The target is limonene-1,2-epoxide hydrolase: MSAEEVVRAEIAAWGRNDVDEVMSHFADDATFFIGPEYPELAGRDAIQQIMKAFFARGKCVDLEIRHLAVTGNVVLMERFDHWIVEGKQKSWPVMGAYEVRDGKITAWREYFFTPPED

The starting antibody Fv, numbered sequentially along each chain: VH: EVQLVESGAEVKKPGSSVKVSCKASGDTFKRSAFSWVRQAPGQGLEWMGGIDLFYGTTNYAQKFQGRVTITADESTSTAYMELSSLRSEDTAVYYCAREQTFGMGPIPVVTAIQVWGQGTTVTVSS VL: QSALTQPASVSGSLGQSVTISCTGSSSDIGDDNFISWYQQHPGKAPNLMIYDGIRRSGVSNRFSGSKSGNTASLTISGLQAEDEADYYCSSYDSSGIYVFGGGTKLTVL

Modelled complex:
Amino acid sequence: MSAEEVVRAEIAAWGRNDVDEVMSHFADDATFFIGPEYPELAGRDAIQQIMKAFFARGKCVDLEIRHLAVTGNVVLMERFDHWIVEGKQKSWPVMGAYEVRDGKITAWREYFFTPPED
Amino acid sequence: EVQLVESGAEVKKPGSSVKVSCKASGDTFKRSAFSWVRQAPGQGLEWMGGIDLFYGTTNYAQKFQGRVTITADESTSTAYMELSSLRSEDTAVYYCAREQTFGMGPIPVVTAIQVWGQGTTVTVSS
Amino acid sequence: QSALTQPASVSGSLGQSVTISCTGSSSDIGDDNFISWYQQHPGKAPNLMIYDGIRRSGVSNRFSGSKSGNTASLTISGLQAEDEADYYCSSYDSSGIYVFGGGTKLTVL
Repeated sequence: MSAEEVVRAEIAAWGRNDVDEVMSHFADDATFFIGPEYPELAGRDAIQQIMKAFFARGKCVDLEIRHLAVTGNVVLMERFDHWIVEGKQKSWPVMGAYEVRDGKITAWREYFFTPPED
Repeated sequence: EVQLVESGAEVKKPGSSVKVSCKASGDTFKRSAFSWVRQAPGQGLEWMGGIDLFYGTTNYAQKFQGRVTITADESTSTAYMELSSLRSEDTAVYYCAREQTFGMGPIPVVTAIQVWGQGTTVTVSS
Repeated sequence: QSALTQPASVSGSLGQSVTISCTGSSSDIGDDNFISWYQQHPGKAPNLMIYDGIRRSGVSNRFSGSKSGNTASLTISGLQAEDEADYYCSSYDSSGIYVFGGGTKLTVL
């Protein structure tokens, strides 16, 4: 599968809310980065534990891909995530970068901001 | 770096109340969760309760239900713990602590207590 | 009923490995519970070492956590003098409740 196909399949899997399917696209040595304020997760087991926590707190409606570009084995994406958390719709934009090797995601990096509160 | 600074030591009489403050540095206070943990002299850690500012929930350990109140003031980035009807066995160091916040985007997920205040000594004596 | 049980003390010699156990009910140490380990030196606040098997950034790889059945374990390999401290396990459930174990004093011989 191409890097784009791997990442698109992974993004689609989130909307089915199945941790095993989401995790099926990660390499054993994958990393997951969600910003400098949080520890980068290293390894499949660490990522899985956090993914379980995400799905325990909310239901993914859709990770909406708006634009996607590919450079070599790297996929770059503008997406808009849609979740239901405690019965309320929550949506936010994300810029992402994904590295793919041997049909698996080896690095998933997210860039977003938390807007200032009023 | 994120820091938690607690109010100073207190000496209290039995039957009174104490309110300990915990000022947090950081720009994510509204998305944070805070716990209060106490430790009596020579004893272990005892979770008292916590407040989750993103979900707007407050939880208390059963032992303290009815005596503890945990609140927060977002305008000052300060959490509070008030313990009423004090007894000598309430003599302890009281820690505030910020929980680890992994995000699903801007939505926090809490898994552990990461940042601890310096502790506030509360002494209850006649 | 929702107590986490740790041995009161463990000891080991420099360079050896020790394991500290934390045992609870299936509701305290199950698949849906986040198990963490804290180190506390005398006169200091606790310090998070391991959360749900993940080492906190900056924690030596000599520290590892695991969970099997109703028992969580902290293993410290290559014991050093500074490892002498009290160690606490905790459980966090989806309802937002934490429970601490009674603590274990580690003595390095």

Every structure and outcome here is a computed prediction, with no experimental confirmation.

The first variant is heavy Y55->G/M104->F. Heavy Y55, in CDR-H2, rests on target V85, while heavy M104, in CDR-H3, lies among target F54, W83 and W92. The pair is predicted to bind about as well as the starting design, which remains the parent. The phenylalanine adds target W14, F32 and E110, and the glycine gives up target V85 to its neighbour, heavy F54. Gains and losses may cancel, or both may be small.

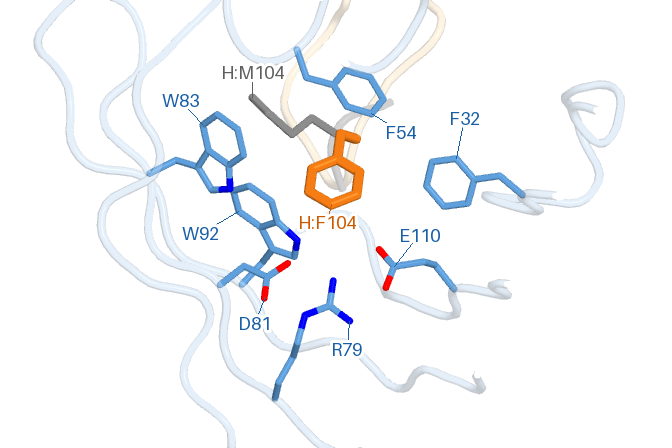
Heavy M104->F, with the old side chain gray, the new one orange, and target residues including F54, W83 and W92 blue. Only one of the repeated predictions is pictured each time, with dashes for its possible hydrogen bonds; the text follows the consensus of the predictions, so the two can differ.

Heavy P106->L replaces a CDR-H3 proline lying against target W92. This variant ranks below the parent and is dropped. It has no reliable pose, so contacts cannot explain the loss.

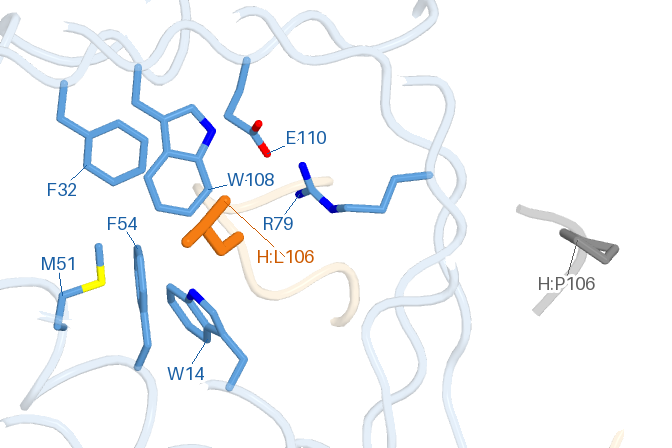
Heavy P106->L, with the old binder overlaid on the new pose and target W14, F32 and F54 drawn.

Heavy M104->F/G105->S changes the methionine in the aromatic cluster and the adjacent glycine, which grazes target W92 and F112. The modelled interface is worse than the parent's, and its geometry is uncertain. Since phenylalanine was tolerated earlier, I suspect the loop needs this glycine, although the serine is not tested alone.

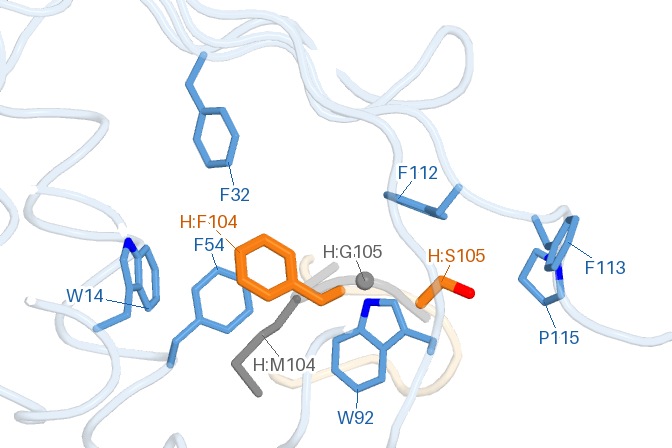
Heavy M104->F/G105->S with target F54, W92 and F112.

Heavy T111->V swaps a hydroxyl for a methyl at a CDR-H3 position that just reaches target I50. Predicted binding is far stronger, and this becomes the parent. The valine only brushes target I50 and A53, but the pose shifts. A nonpolar group may let the loop settle better against this hydrophobic helix face; the direct contacts seem too light to explain so much.

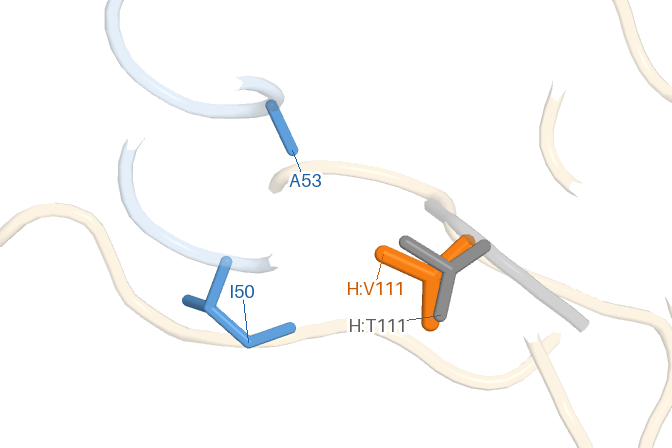
Heavy T111->V beside target I50 and A53.

Heavy T28->N alters a CDR-H1 residue with no consistent target contact. The variant is predicted to match the parent and is not kept. It gains a backbone hydrogen bond to target E117, probably worth little on a terminal loop where water can compete.

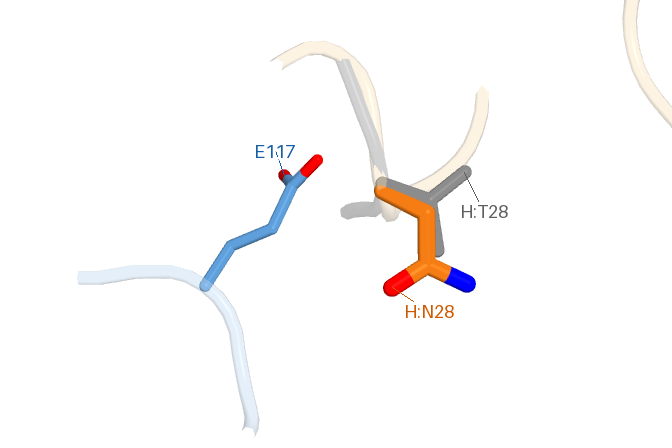
Heavy T28->N beside target E117.

Next is heavy F102->Y/P106->D. Heavy F102, in CDR-H3, sits among target I34, Y38, P39, L41, I50 and F54, and the proline now touches target W92 and P115. The pair ranks below the parent. The tyrosine hydrogen-bonds to the backbone of target P39 but loses target F54, while the aspartate forms a salt bridge with target K90. Stripping water from either polar group may cost more than these bonds repay.

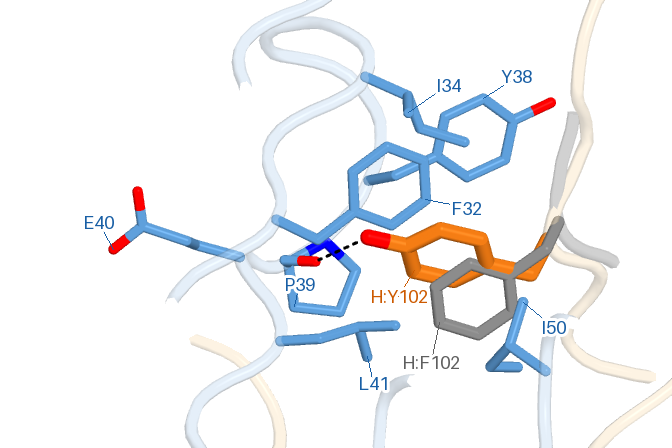
Heavy F102->Y among target I34, Y38, P39, L41 and I50.

Heavy G103->M adds a side chain where CDR-H3 skims target I34, Y38, F54 and F112. The computed interface is worse than the parent's. The methionine does pack against target I34, Y38 and F112, so contacts do not explain the result; perhaps the turn needs glycine's backbone freedom.

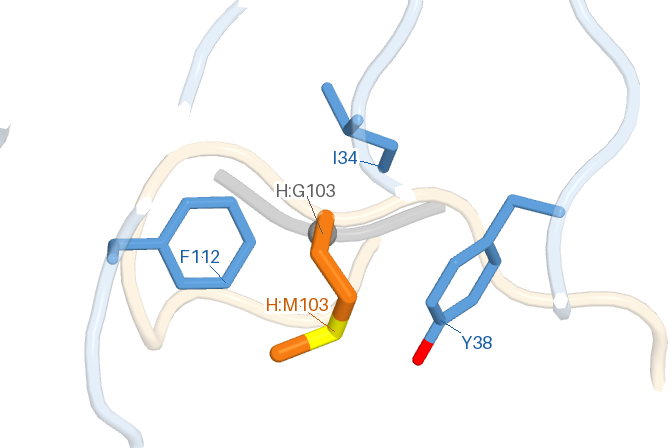
Heavy G103->M with target I34, Y38 and F112.

Heavy M104->S shortens the side chain lying against target F54, W83 and W92. This variant is expected to bind far more weakly than the parent. Serine hydrogen-bonds to target E110 but leaves both tryptophans, and light D52 and I54 lose their contacts with target Q49 and A46. A small polar residue probably leaves the aromatic pocket underfilled.

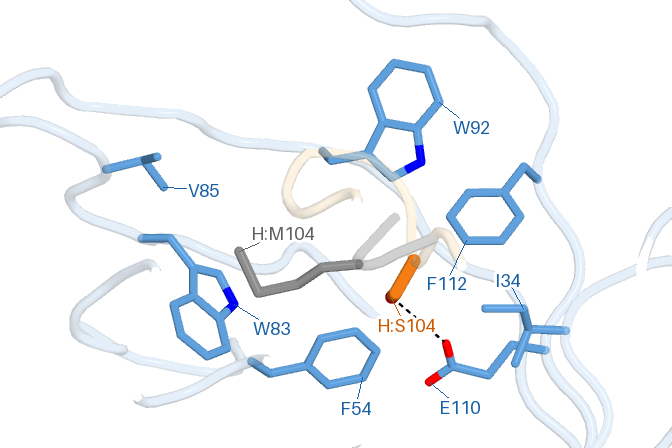
Heavy M104->S with target F54, W83, W92 and E110.

Heavy P106->F puts an aromatic ring where proline meets target W92 and P115. The variant is predicted to underperform the parent. The ring keeps both contacts and adds target K90, but heavy M104 comes away from target W92. Taken with leucine and aspartate, this suggests that larger side chains here disturb the loop's fit.

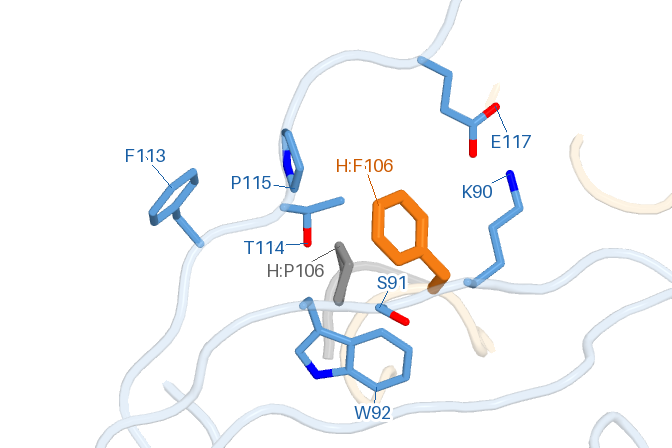
Heavy P106->F with target K90, W92 and P115.

Heavy F102->L removes the ring nestled between the target loop around Y38 and the helix carrying I50 and F54. It ranks below the parent. Leucine holds target I34, Y38 and I50 but loses P39, L41 and F54, so this pocket apparently needs the ring's breadth as well as its hydrophobicity.

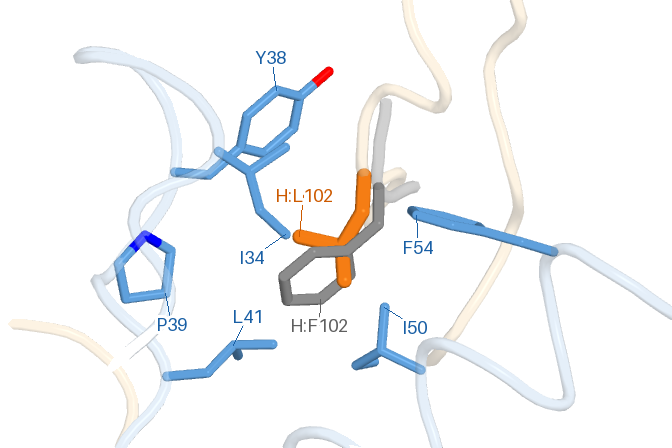
Heavy F102->L among target I34, Y38, P39, L41, I50 and F54.

Heavy T101->G/light I54->K changes both chains. The CDR-H3 threonine grazes target Y38, and the CDR-L2 isoleucine rests on target A46 and I50. The predicted interface is far worse than the parent's, with no dependable pose to inspect. A charge facing the nonpolar helix or a slacker CDR-H3 could each be responsible.

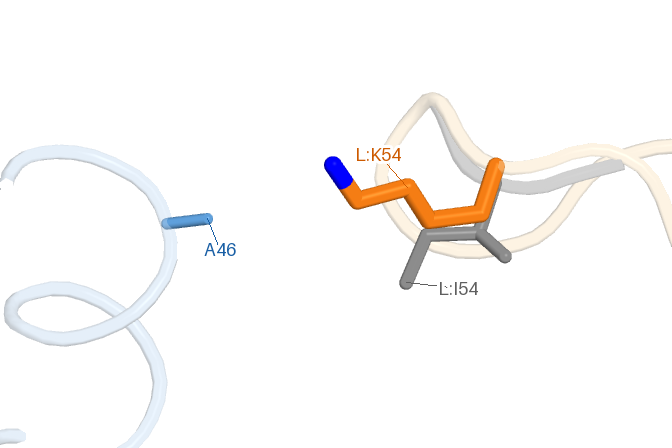
Light I54->K and target A46, with the old binder overlaid on the new pose.

Light G53->N adds a side chain at a CDR-L2 position with no stable contact. Predicted binding is stronger, and the mutation joins heavy T111->V in the parent. The asparagine lies against target A46, and elsewhere heavy Y55 gains a hydrogen bond to target R57. Together these may steady the binder at both ends of the helix.

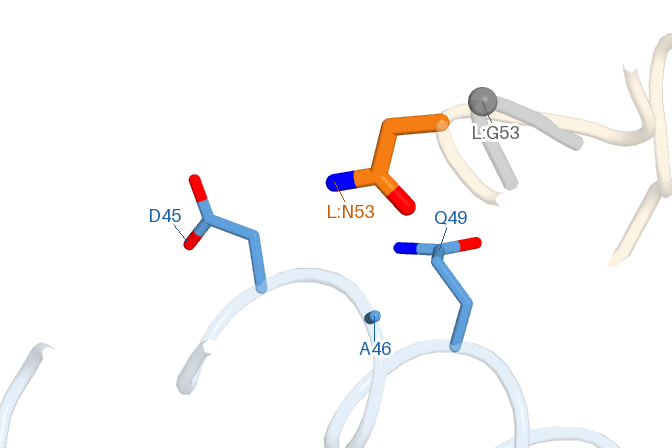
Light G53->N with target D45, A46 and Q49.

Heavy P106->G/P108->L removes two CDR-H3 prolines, the first touching target W92 and P115, the second without a regular partner. The variant is predicted to outperform the parent by a wide margin, and both mutations are carried forward. The glycine makes a backbone hydrogen bond to target K90, while the leucine only brushes target Y38 and R57. Heavy M104 trades packing against target W92 for W14 and F112, and heavy Q100 reaches target P39, although light D52 and N53 lose their helix contacts. The freer loop probably seats itself better, but neither mutation can be credited alone.

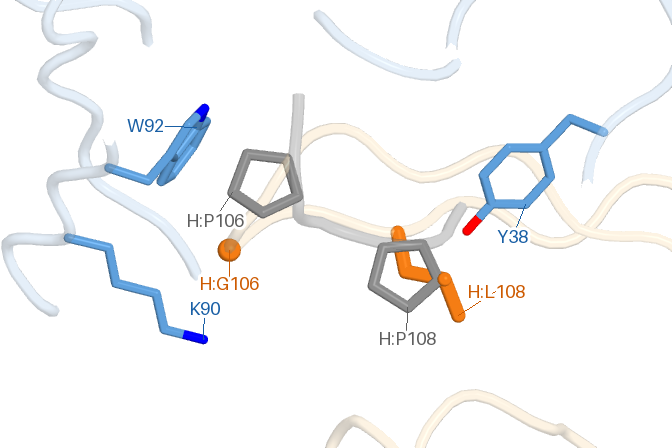
Heavy P106->G/P108->L with target Y38, K90 and W92, the old binder overlaid on the new pose.

Heavy M104->W enlarges the residue now held by target W14, F54 and F112, with a backbone hydrogen bond to target W92. It ranks below the parent. The indole adds target F32, M51 and W108 and hydrogen-bonds to target D81, but the backbone bond goes and heavy Y55 leaves target V85. Accommodating so large a ring may displace the surrounding loops.

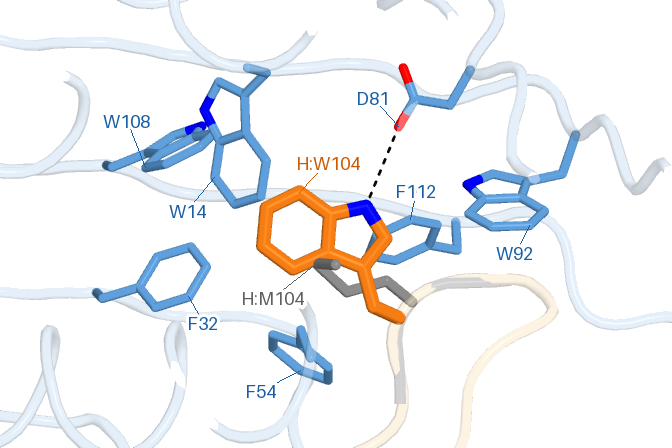
Heavy M104->W among target W14, F32, D81, W92 and W108.

Heavy F54->H/L108->N makes two lightly engaged residues more polar: the CDR-H2 phenylalanine near target K90 and the leucine near target Y38 and R57. The modelled interface is worse than the parent's. Histidine finds no lasting contact, asparagine stays peripheral, and heavy G106 loses its hydrogen bond to target K90. The cost may therefore be indirect, through loop shape.

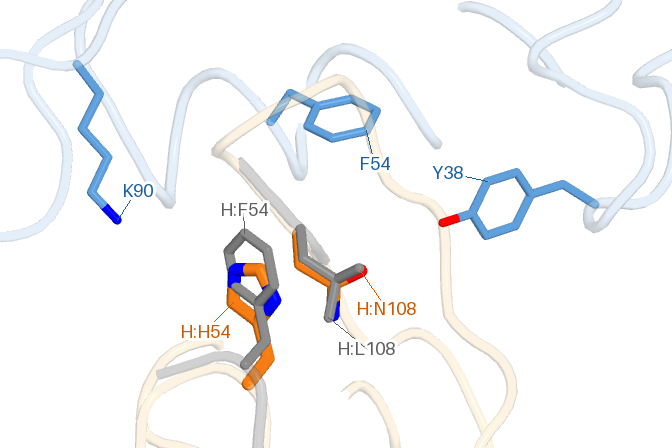
Heavy F54->H/L108->N with target Y38, F54 and K90.

Heavy F102->Y/I107->V adds a hydroxyl in the pocket around target Y38 and I50, and trims a CDR-H3 isoleucine spanning target F54, R57, W83, V85 and W92. Binding is predicted to be far weaker than the parent's. Tyrosine keeps the ring's contacts, but valine loses target F54 and V85, and the bond from heavy G106 to target K90 again disappears. Lost packing is a plausible cause, though a buried hydroxyl may contribute.

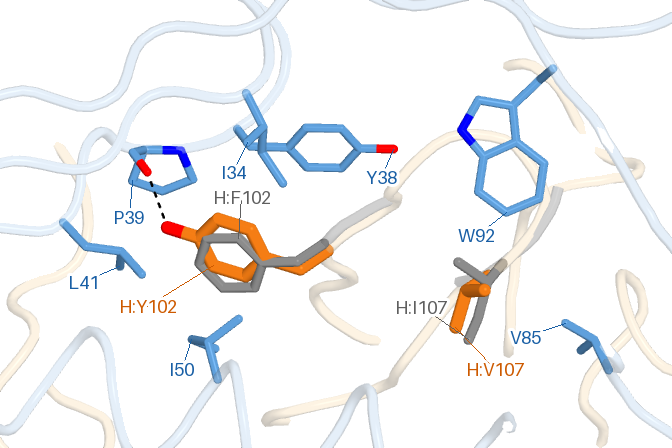
Heavy F102->Y/I107->V with target Y38, I50, V85 and W92.

The best design carries heavy P106->G/P108->L/T111->V and light G53->N, and is predicted to bind far better than the start, with a confidently modelled interface: VH: EVQLVESGAEVKKPGSSVKVSCKASGDTFKRSAFSWVRQAPGQGLEWMGGIDLFYGTTNYAQKFQGRVTITADESTSTAYMELSSLRSEDTAVYYCAREQTFGMGGILVVVAIQVWGQGTTVTVSS VL: QSALTQPASVSGSLGQSVTISCTGSSSDIGDDNFISWYQQHPGKAPNLMIYDNIRRSGVSNRFSGSKSGNTASLTISGLQAEDEADYYCSSYDSSGIYVFGGGTKLTVL

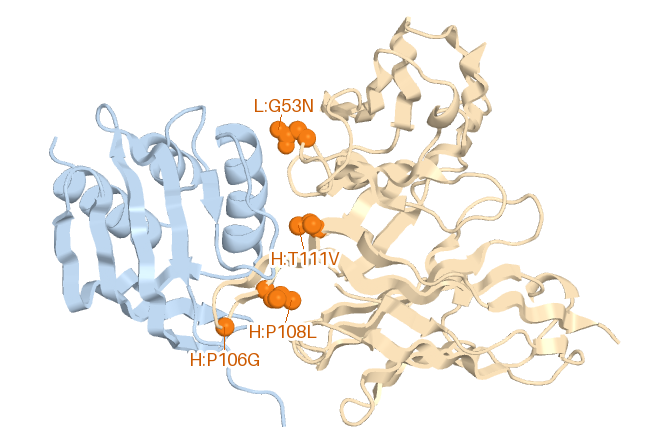
The final complex, with the target pale blue, the binder pale orange and the mutated side chains as orange spheres.

The predictions favor an interface carried by hydrophobic CDR-H3 side chains of closely matched size. Heavy 102 does best as phenylalanine, between target Y38 and I50. Heavy 104 suits a flexible methionine among target W14, F54 and F112, with serine apparently too small and tryptophan too large. Heavy I107 covers target W83, V85 and W92, while heavy V109, light F34 and light I54 line the target helix and heavy Y55 hydrogen-bonds to its R57.

Around these anchors, the models prefer nonpolar valine at heavy 111, asparagine at light 53, glycine at heavy 103 and probably 105, and glycine at heavy 106 paired with leucine at 108. They argue against shrinking the anchors, adding bulk at heavy 103 or 106, and trading hydrophobic packing for side-chain hydrogen bonds or charges.